# Shaping a minibinder against a bacterial nucleotidyltransferase domain protein

The target, a bacterial nucleotidyltransferase domain protein: MNAAMRDRQDIVNKIKESLVKVYNPSSIYIFVSYAWGTPDEDSDLDFAVIVPDSDLTMAERIRLSYKDLWGIGIPTDILVYTESEIQERLQYKSSLQYKIIHEGSKIYEAA

The starting minibinder: SEEEKEEVKRILKRRLKNYLDEGLTKEEAVEFTAEWYFNSKKLREILPIGNRKELEEYLEKLIQ

Co-folded model of the target and the binder:
């Protein structure tokens, strides 16, 4: 394992730890954004955070993480869903949420 | 290159659409896309779009 791959994994782990602290989530998924074209080892990483419930809008949820993610140097994005929002969207195989759950990698699950 | 610049433009437009599809307002979609763009040194090098105001005006035109 070279130093660059270890540094990227360390950054992902730090982001995961921050998201757990900010959101106290049920689970976190990581997925490769297709917005940059063909995914490769330098592709963007996007995170989907699933929380039990929330009174906040999607925009308000995302803003909670701005401070911790500012200036990390890798293009990332955070989407924050409630469990009910995910369950509703998983009924549609064409939805982004379906692709996140089935094509992404779960990197955190609450005990 | 010009191909890379056009790819970045397509990516910006796609991210705006994705945010709008999630139910965000146009203003919110522009805000989050701008944050993403400025957090990426690679994107800024390929397609430099001045300052925050200039980028936001550009993104607003892409929504139309």
């Amino acid at each position: 394992m070279n130093a660059a791959m270890r540094d990227r994994q360390d950054i992902v782990n730090k982001i995961k730890e921050s998201l757990v602290k900010v959101y106290n989530p049920s689970s976190i998924y990581i997925f490769v954004s297709y917005a940059w074209g063909t995914p490769d080892e330098d592709s963007d990483l996007d995170f989907a955070v699933i929380v039990p419930d929330s009174d906040l809008t999607m925009a308000e949820r995302i803003r909670l993480s701005y401070k911790d993610l500012w200036g990390i140097g890798i293009p990332t994005d955070i989407l924050v869903y409630t469990e009910s929002e995910i369950q509703e969207r998983l009924q549609y195989k064409s939805s982004l949420q379906y692709k996140i759950i089935h094509e992404g990698s779960k990197i955190y699950e609450a005990a | 290159s010009e191909e890379e610049k056009e790819e970045v433009k397509r990516i910006l437009k796609r991210r705006l659409k994705n945010y709008l599809d999630e139910g965000l307002t146009k203003e919110e979609a522009v805000e989050f896309t701008a944050e993403w763009y400025f957090n990426s040194k690679k994107l800024r090098e390929i397609l430099p779009i001045g300052n925050r105001k200039e980028l936001e005006e550009y993104l607003e035109k892409l929504i139309q």

The site on the target includes an acidic patch on neighboring strands (Asp44, Asp46, Asp77), a helical face (Met58, Ala59, Ile62, Arg63, Tyr66), and loops carrying Trp36, Trp70 and Pro75. Every structure and binding effect here is computed, and none has been measured.

Each trial mutates the best binder so far, called the parent, and is compared with it.

## 1. R15K + N18R

Binder Arg15 forms a salt bridge with target Asp77, while binder Asn18 has no steady contact. What does rearranging and adding positive charge do?

The pair is predicted to stabilize the complex and is kept. Lys15 and Arg18 each pair with target Asp46 and Asp77, and Arg18 also rests on target Leu96. Fuller pairing of the acidic patch probably explains the gain.

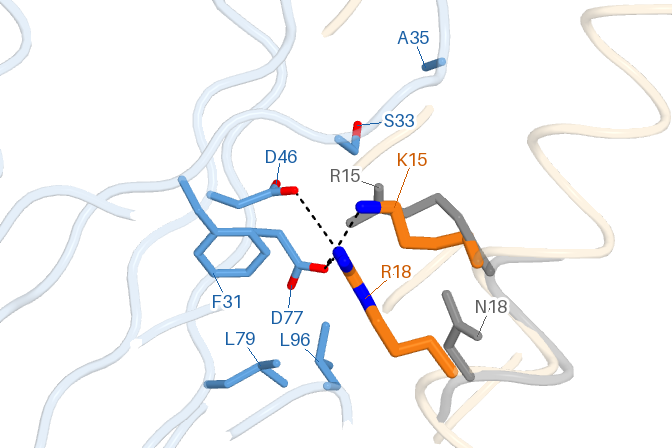
R15K + N18R near target Asp46, Asp77 and Leu96, with old side chains in gray, new ones in orange and target residues in blue. Each close-up shows one of several predicted models, with close polar atoms joined by dashes; the text counts only contacts that most of the models share.

## 2. I11V + R14Y + E22K + E28A

Binder Ile11 lies against target Ala35 and Trp36, and binder Arg14 grazes that alanine. The binder's Glu22 hydrogen-bonds to target Tyr81 and Gln97, and its Glu28 touches target Ala59. How does the complex respond?

It is predicted to be greatly destabilized, with no reliable placement for the binder. Lys22 cannot accept hydrogen bonds as glutamate does, but any of these mutations could be responsible.

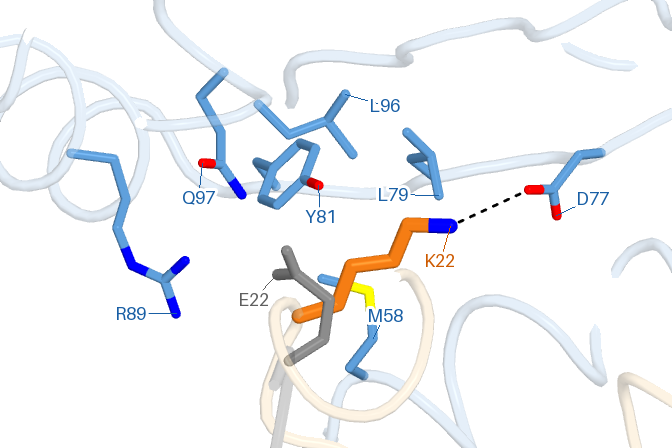
E22K near target Tyr81, Arg89 and Gln97.

## 3. R14E + F32V + N39Q + E54G

Binder Arg14 skims target Ala35, binder Phe32 covers target Ala59, Ile62, Arg63 and Tyr66, and binder Asn39 touches target Trp70. Binder Glu54 has no steady partner. What is the net effect?

This set is predicted to stabilize the complex and becomes the parent. Glu14 meets target Tyr34, Val32 keeps only target Ile62, and Gly54 makes no lasting contact. The longer Gln39 hydrogen-bonds to the backbone of target Thr76, a plausible contributor, though no mutation is isolated.

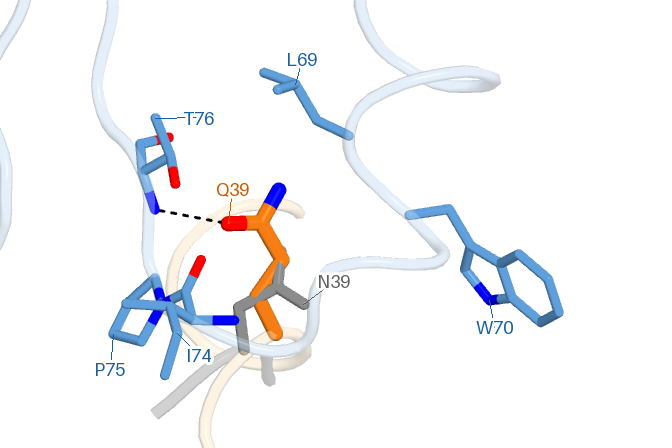
N39Q near target Trp70, Pro75 and Thr76.

## 4. E7Q + V8E

Binder Glu7 and Val8 both lean on target Trp36. How much do these contacts matter?

Predicted stability is about unchanged, and the parent stays. Neither new side chain holds a steady contact, and binder Lys42 and Leu43 also leave that tryptophan. This edge of the interface appears forgiving.

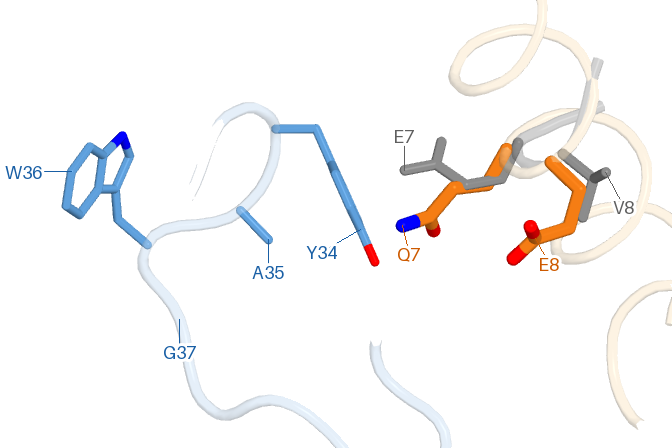
E7Q + V8E near target Tyr34, Ala35 and Trp36.

## 5. E35L

Binder Glu35 lies against target Tyr66. How does a hydrocarbon side chain fare beside that ring?

Leucine is predicted to destabilize the complex sharply. It still touches the tyrosine, but binder Glu31 loses its hydrogen bond there, and binder Glu7 and Tyr19 lose packing on target Trp36 and Leu79. The binder may shift slightly, though the local contact does not explain so large an effect.

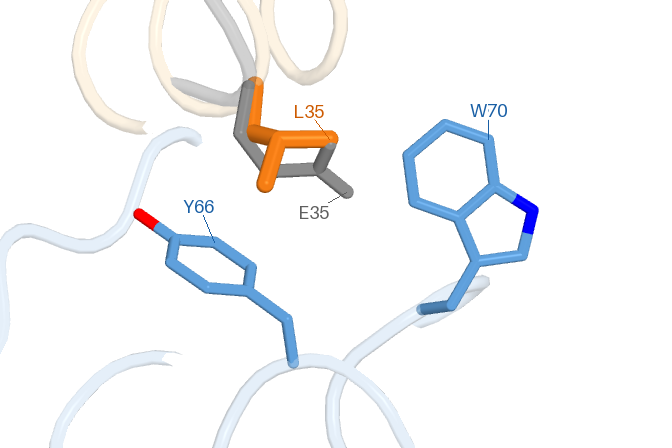
E35L near target Tyr66 and Trp70.

## 6. E14N + Q39E

Binder Glu14 rests on target Tyr34, and binder Gln39 bonds to the backbone of target Thr76. What if the acid and amide trade positions?

Strong destabilization of the complex is predicted, and the binding mode becomes uncertain. Glutamate cannot donate a hydrogen bond to a backbone carbonyl, which may matter at 39, although Asn14 could share the blame.

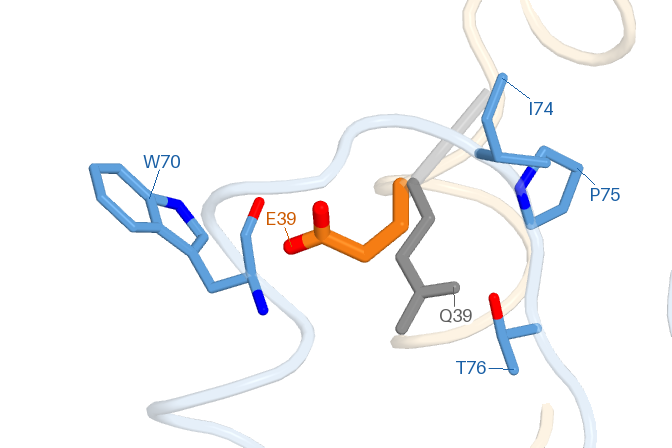
Q39E laid onto the parent's pose, near target Trp70, Pro75 and Thr76.

## 7. R18F + Y19F

Binder Arg18 pairs with target Asp46 and Asp77, bonds to Ser33 and touches Leu96. Binder Tyr19 bonds to target Asp77 and packs against Leu79. Can plain aromatic rings serve here?

They are predicted to destabilize the complex severely, leaving no dependable pose. Both mutations remove polar partners from the target's aspartates, which are probably costly to bury unpaired.

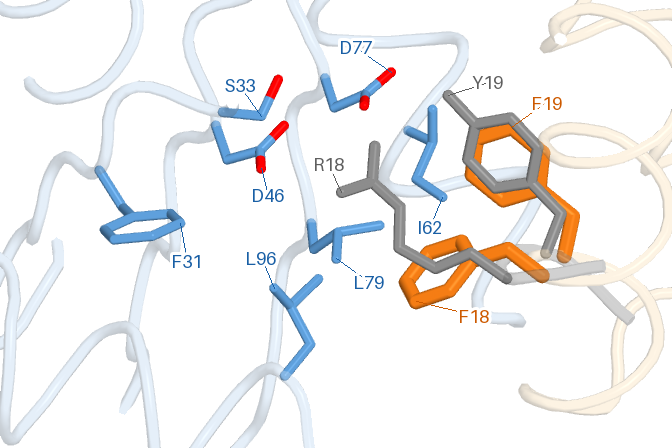
R18F + Y19F near target Asp46, Asp77 and Leu79.

## 8. E22N + E35F + W36F

Binder Glu22 bonds to target Tyr81 and Gln97, and binder Glu35 touches target Tyr66. Binder Trp36 lies across target Asp44, Pro75, Thr76 and Asp77. What follows from reshaping all three?

The combination is predicted to stabilize the complex and is carried forward. Asn22 keeps the bond to target Tyr81 and adds packing on Met58. Phe35 spans target Tyr66, Leu69 and Trp70, while Phe36 retains the tryptophan's contacts. Binder Gln39 gains backbone bonds to target Leu69 and Ile74. A flat ring may fill the hydrophobic surface at 35 as leucine could not, but the credit is shared.

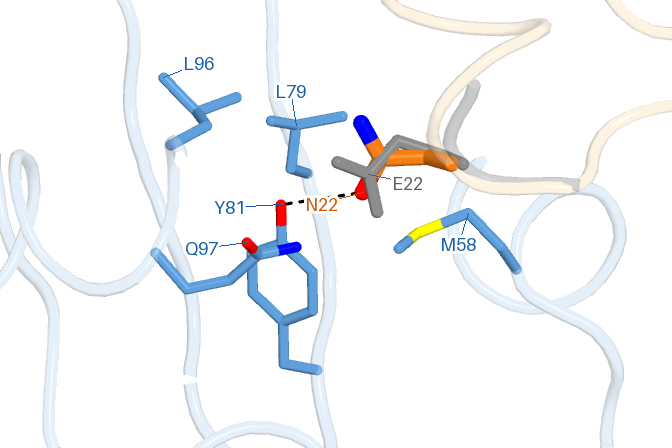
E22N near target Met58, Tyr81 and Gln97.

## 9. E31D + Q39G

Binder Glu31 forms a salt bridge with target Arg63 and a hydrogen bond with Tyr66. Binder Gln39 bonds to the backbone of target Leu69, Ile74 and Thr76. What does trimming both do?

It is predicted to destabilize the complex greatly. Asp31 keeps the tyrosine bond but loses the salt bridge, and Gly39 merely brushes the target's loop. Both positions seem to need their reach.

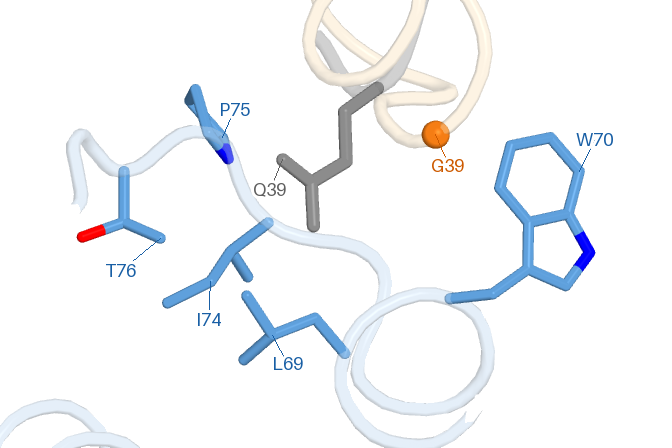
Q39G near target Leu69, Ile74 and Thr76.

## 10. Y19H + Q39N

Binder Tyr19 engages target Asp77 and Leu79, while binder Gln39 bonds along the target's backbone. Can smaller polar residues do the same jobs?

The complex is predicted to be destabilized. His19 still bonds to target Asp77 but leaves Leu79, and Asn39 retains only the backbone bond to target Leu69. The chemistry is similar, so lost length is the likely cause.

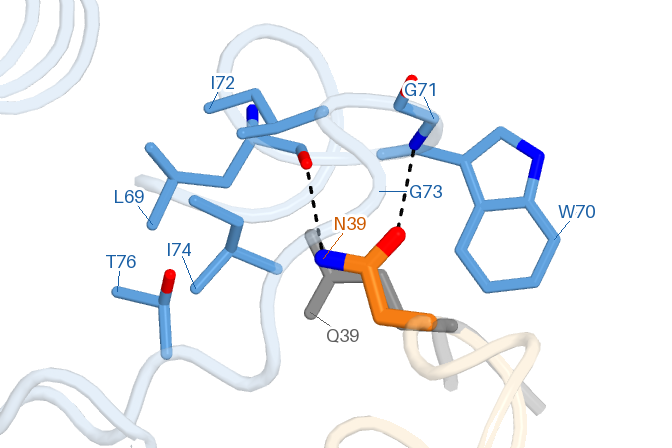
Q39N near target Leu69, Trp70, Ile74 and Thr76.

## 11. E14Q + K15E + R18E

Binder Glu14 touches target Tyr34, and binder Lys15 and Arg18 pair with target Asp46 and Asp77. What happens when these charges change?

The prediction is a heavily destabilized complex with no well-defined arrangement. Glutamates facing the target's acidic patch probably replace attraction with repulsion. The part played by Gln14 is unclear.

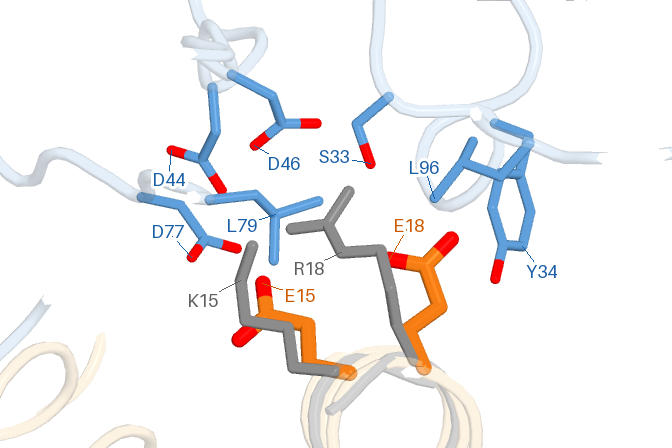
K15E + R18E laid onto the parent's pose, near target Asp44, Asp46 and Asp77.

## 12. N22M + F35V + F36K

Binder Asn22 bonds to target Tyr81. Binder Phe35 covers target Tyr66, Leu69 and Trp70, and binder Phe36 sits beside target Asp44 and Asp77. Is a positive charge near those acids worth the exchange?

The set is predicted to destabilize the complex markedly, and the binder cannot be placed with confidence. Losing both rings and the amide plausibly outweighs any attraction from Lys36.

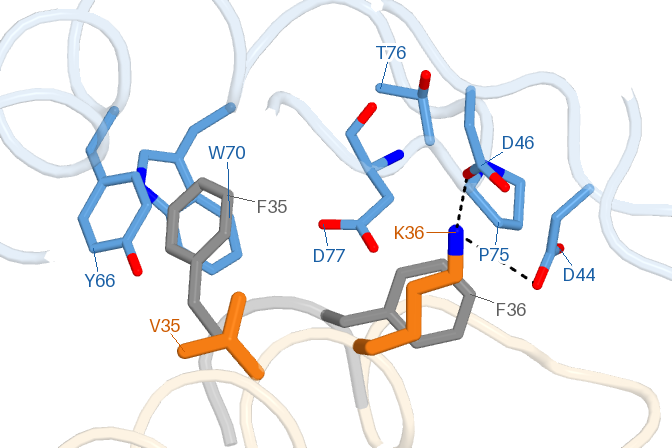
F35V + F36K near target Asp44, Tyr66, Trp70 and Asp77.

## 13. Y19H + F35P

Binder Tyr19 contacts target Asp77 and Leu79, and binder Phe35 packs against target Tyr66, Leu69 and Trp70. How do smaller rings fare?

A large destabilization of the complex is predicted. His19 keeps its aspartate bond, but Pro35 has no steady contact, and neighboring binder residues lose theirs with target Tyr66 and Trp70. Proline lacks a backbone NH and may distort the binder's second helix.

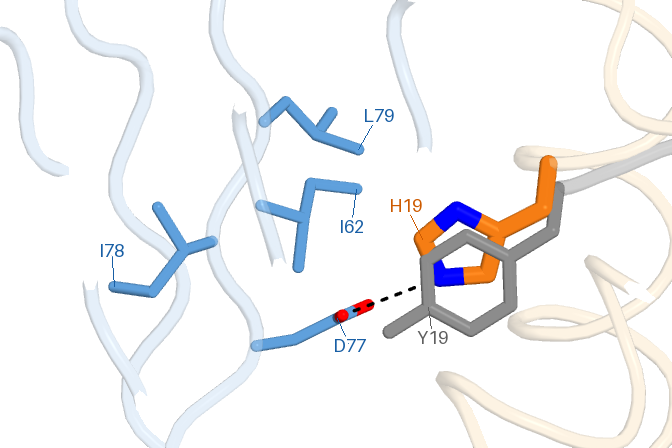
Y19H near target Asp77 and Leu79.

## 14. E31D + F36H

Binder Glu31 holds target Arg63 and Tyr66, while binder Phe36 packs on target Asp44, Pro75, Thr76 and Asp77. What do a shorter acid and a polar ring offer?

Together they are predicted to destabilize the complex. His36 gains a hydrogen bond to target Asp44 but loses Thr76, and Asp31 scarcely reaches its partners. The new bond apparently cannot repay these losses.

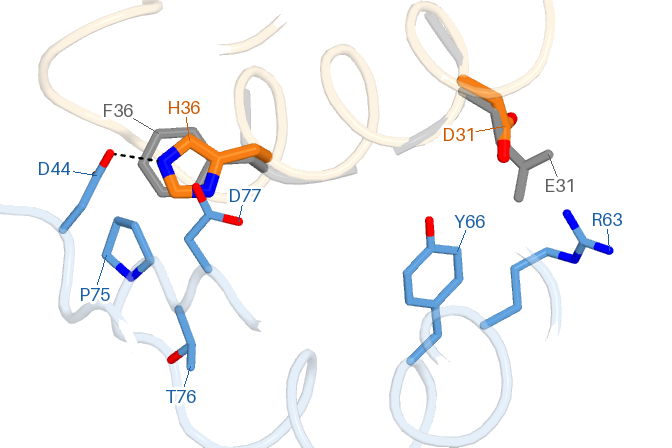
E31D + F36H near target Asp44, Arg63, Tyr66 and Pro75.

## 15. Y19H + K42R + N51T + L55F

Binder Tyr19 contacts target Asp77 and Leu79, and binder Lys42 grazes target Trp36 and Asp42. Binder Asn51 and Leu55 have no steady partners. Where does the balance fall?

These mutations are predicted to destabilize the complex. Arg42 settles against target Asp42, while Thr51 and Phe55 stay unengaged. His19 again misses target Leu79, a recurring loss that makes it a suspect, though it is never tested alone.

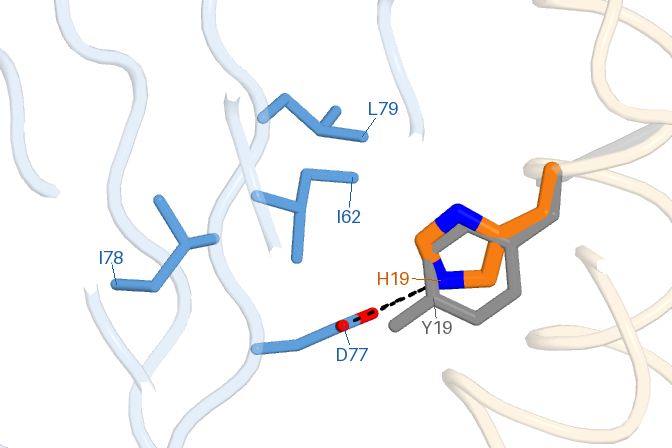
Y19H near target Ile62, Asp77 and Leu79.

## 16. E28R + F36Y + F38Y

Binder Glu28 touches target Ala59, binder Phe36 lies over target Asp44 and Pro75 through Asp77, and binder Phe38 meets target Trp70. What do a charge reversal and added hydroxyls bring?

They are predicted to destabilize the complex substantially. Tyr36 bonds to target Asp44 but leaves Thr76 and Asp77, while Tyr38 stays on target Trp70. Arg28 comes close to target Arg63, and repulsion may explain why binder Glu31 loses packing there and its bond to target Tyr66.

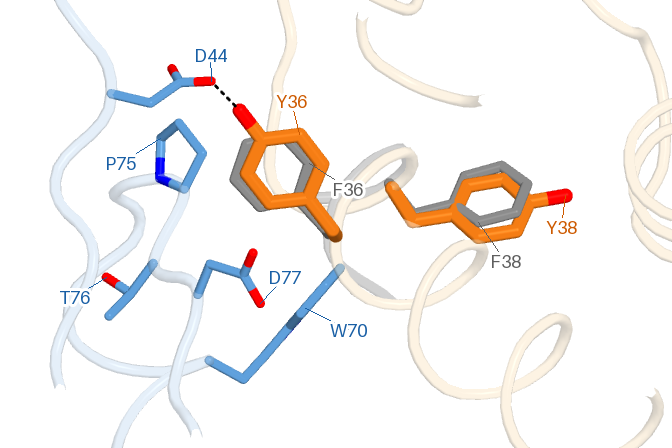
F36Y + F38Y near target Asp44, Trp70 and Pro75.

## 17. N22V + L24Q

Binder Asn22 bonds to target Tyr81 and touches Met58, while binder Leu24 covers target Met58 and Ala59. Does it matter which position carries the amide?

The exchange is predicted to destabilize the complex strongly. Val22 loses target Tyr81, and Gln24 keeps leucine's contacts but sets a polar group against a nonpolar surface. Binder Glu31 and Gln39 also lose hydrogen bonds, suggesting a wider shift.

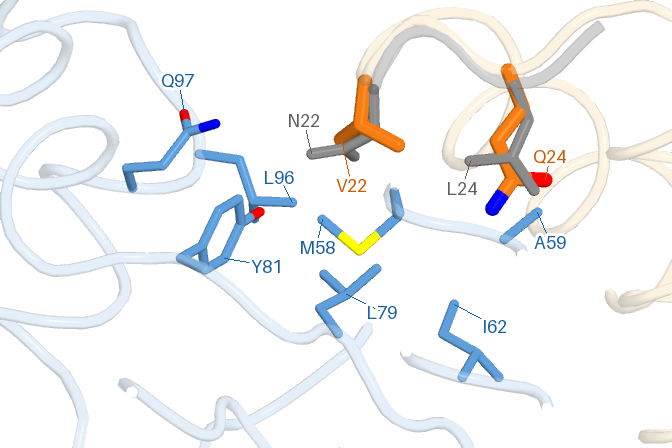
N22V + L24Q near target Met58, Ala59 and Tyr81.

## 18. K15R + Y19W + F35L + K42P

The binder's Lys15 and Tyr19 both engage target Asp77. Its Phe35 covers target Tyr66, Leu69 and Trp70, and its Lys42 skims target Trp36 and Asp42. What comes of replacing them together?

The complex is predicted to be far less stable, with no trustworthy pose. Trp19 lacks the bonding hydroxyl, Leu35 gives up the ring, and Pro42 could disturb a helix. Arg15 preserves the charge, making it a less obvious cause.

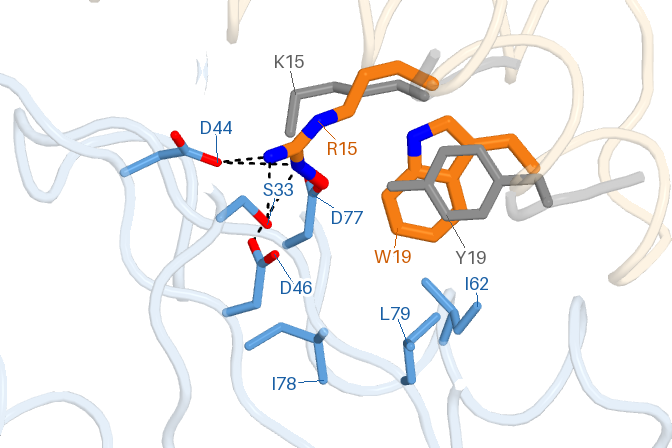
K15R + Y19W near target Asp46, Asp77 and Leu79.

## 19. L43Y

Binder Leu43 has no steady contact in the parent. What does a longer, aromatic side chain do here?

Tyrosine is predicted to stabilize the complex and is kept. It hydrogen-bonds to target Asp44 and packs on Pro75, taking over that contact from binder Phe36. Unlike histidine or tyrosine at 36, it reaches the aspartate while leaving the phenylalanine in place, which probably helps despite small losses at binder Phe38 and Gln39.

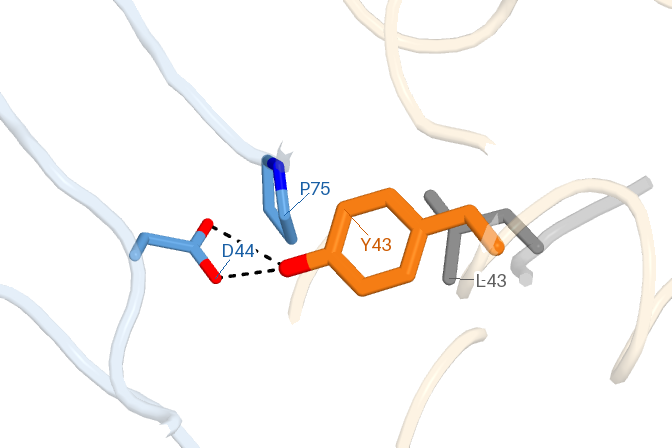
L43Y near target Asp44 and Pro75.

## What this target wants from a binder

The best design comes from trial 19 and carries the mutations of trials 1, 3 and 8 as well. It is predicted to form a far more stable complex than the starting binder, with a confidently modelled interface.

Its sequence: SEEEKEEVKRILKEKLKRYLDNGLTKEEAVEVTAFFYFQSKKYREILPIGNRKGLEEYLEKLIQ

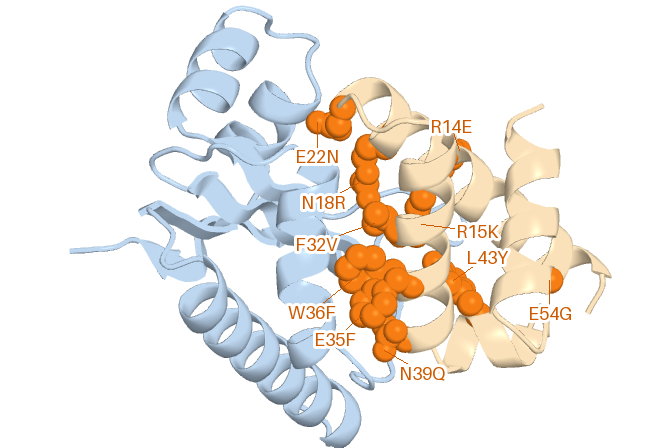
The final complex, with the target in pale blue, the binder in pale orange and side chains that differ from the start as orange spheres.

The predictions favor surrounding the target's acidic patch with positive charges and hydroxyls: binder Lys15, Arg18, Tyr19 and Tyr43. Beside these, they favor binder Phe35 against target Tyr66, Leu69 and Trp70, and binder Phe36 against target Ile62, Leu69 and the strand around Asp77. Binder Leu24 and Val32 add nonpolar cover on the target's helix.

Polar contacts appear to need the proper length: glutamine at binder position 39 for the target's loop backbone, glutamate at 31 for target Arg63 and Tyr66, and asparagine at 22 for target Tyr81. Binder positions 7 and 8 look tolerant.

The predictions disfavor acids at 15, 18 or 39, positive charge at 28, shortened side chains at 19, 31 or 39, aliphatic residues or proline at 35, and polar replacements at 36. Most of these mutations were tried in groups, so their individual effects remain inferences.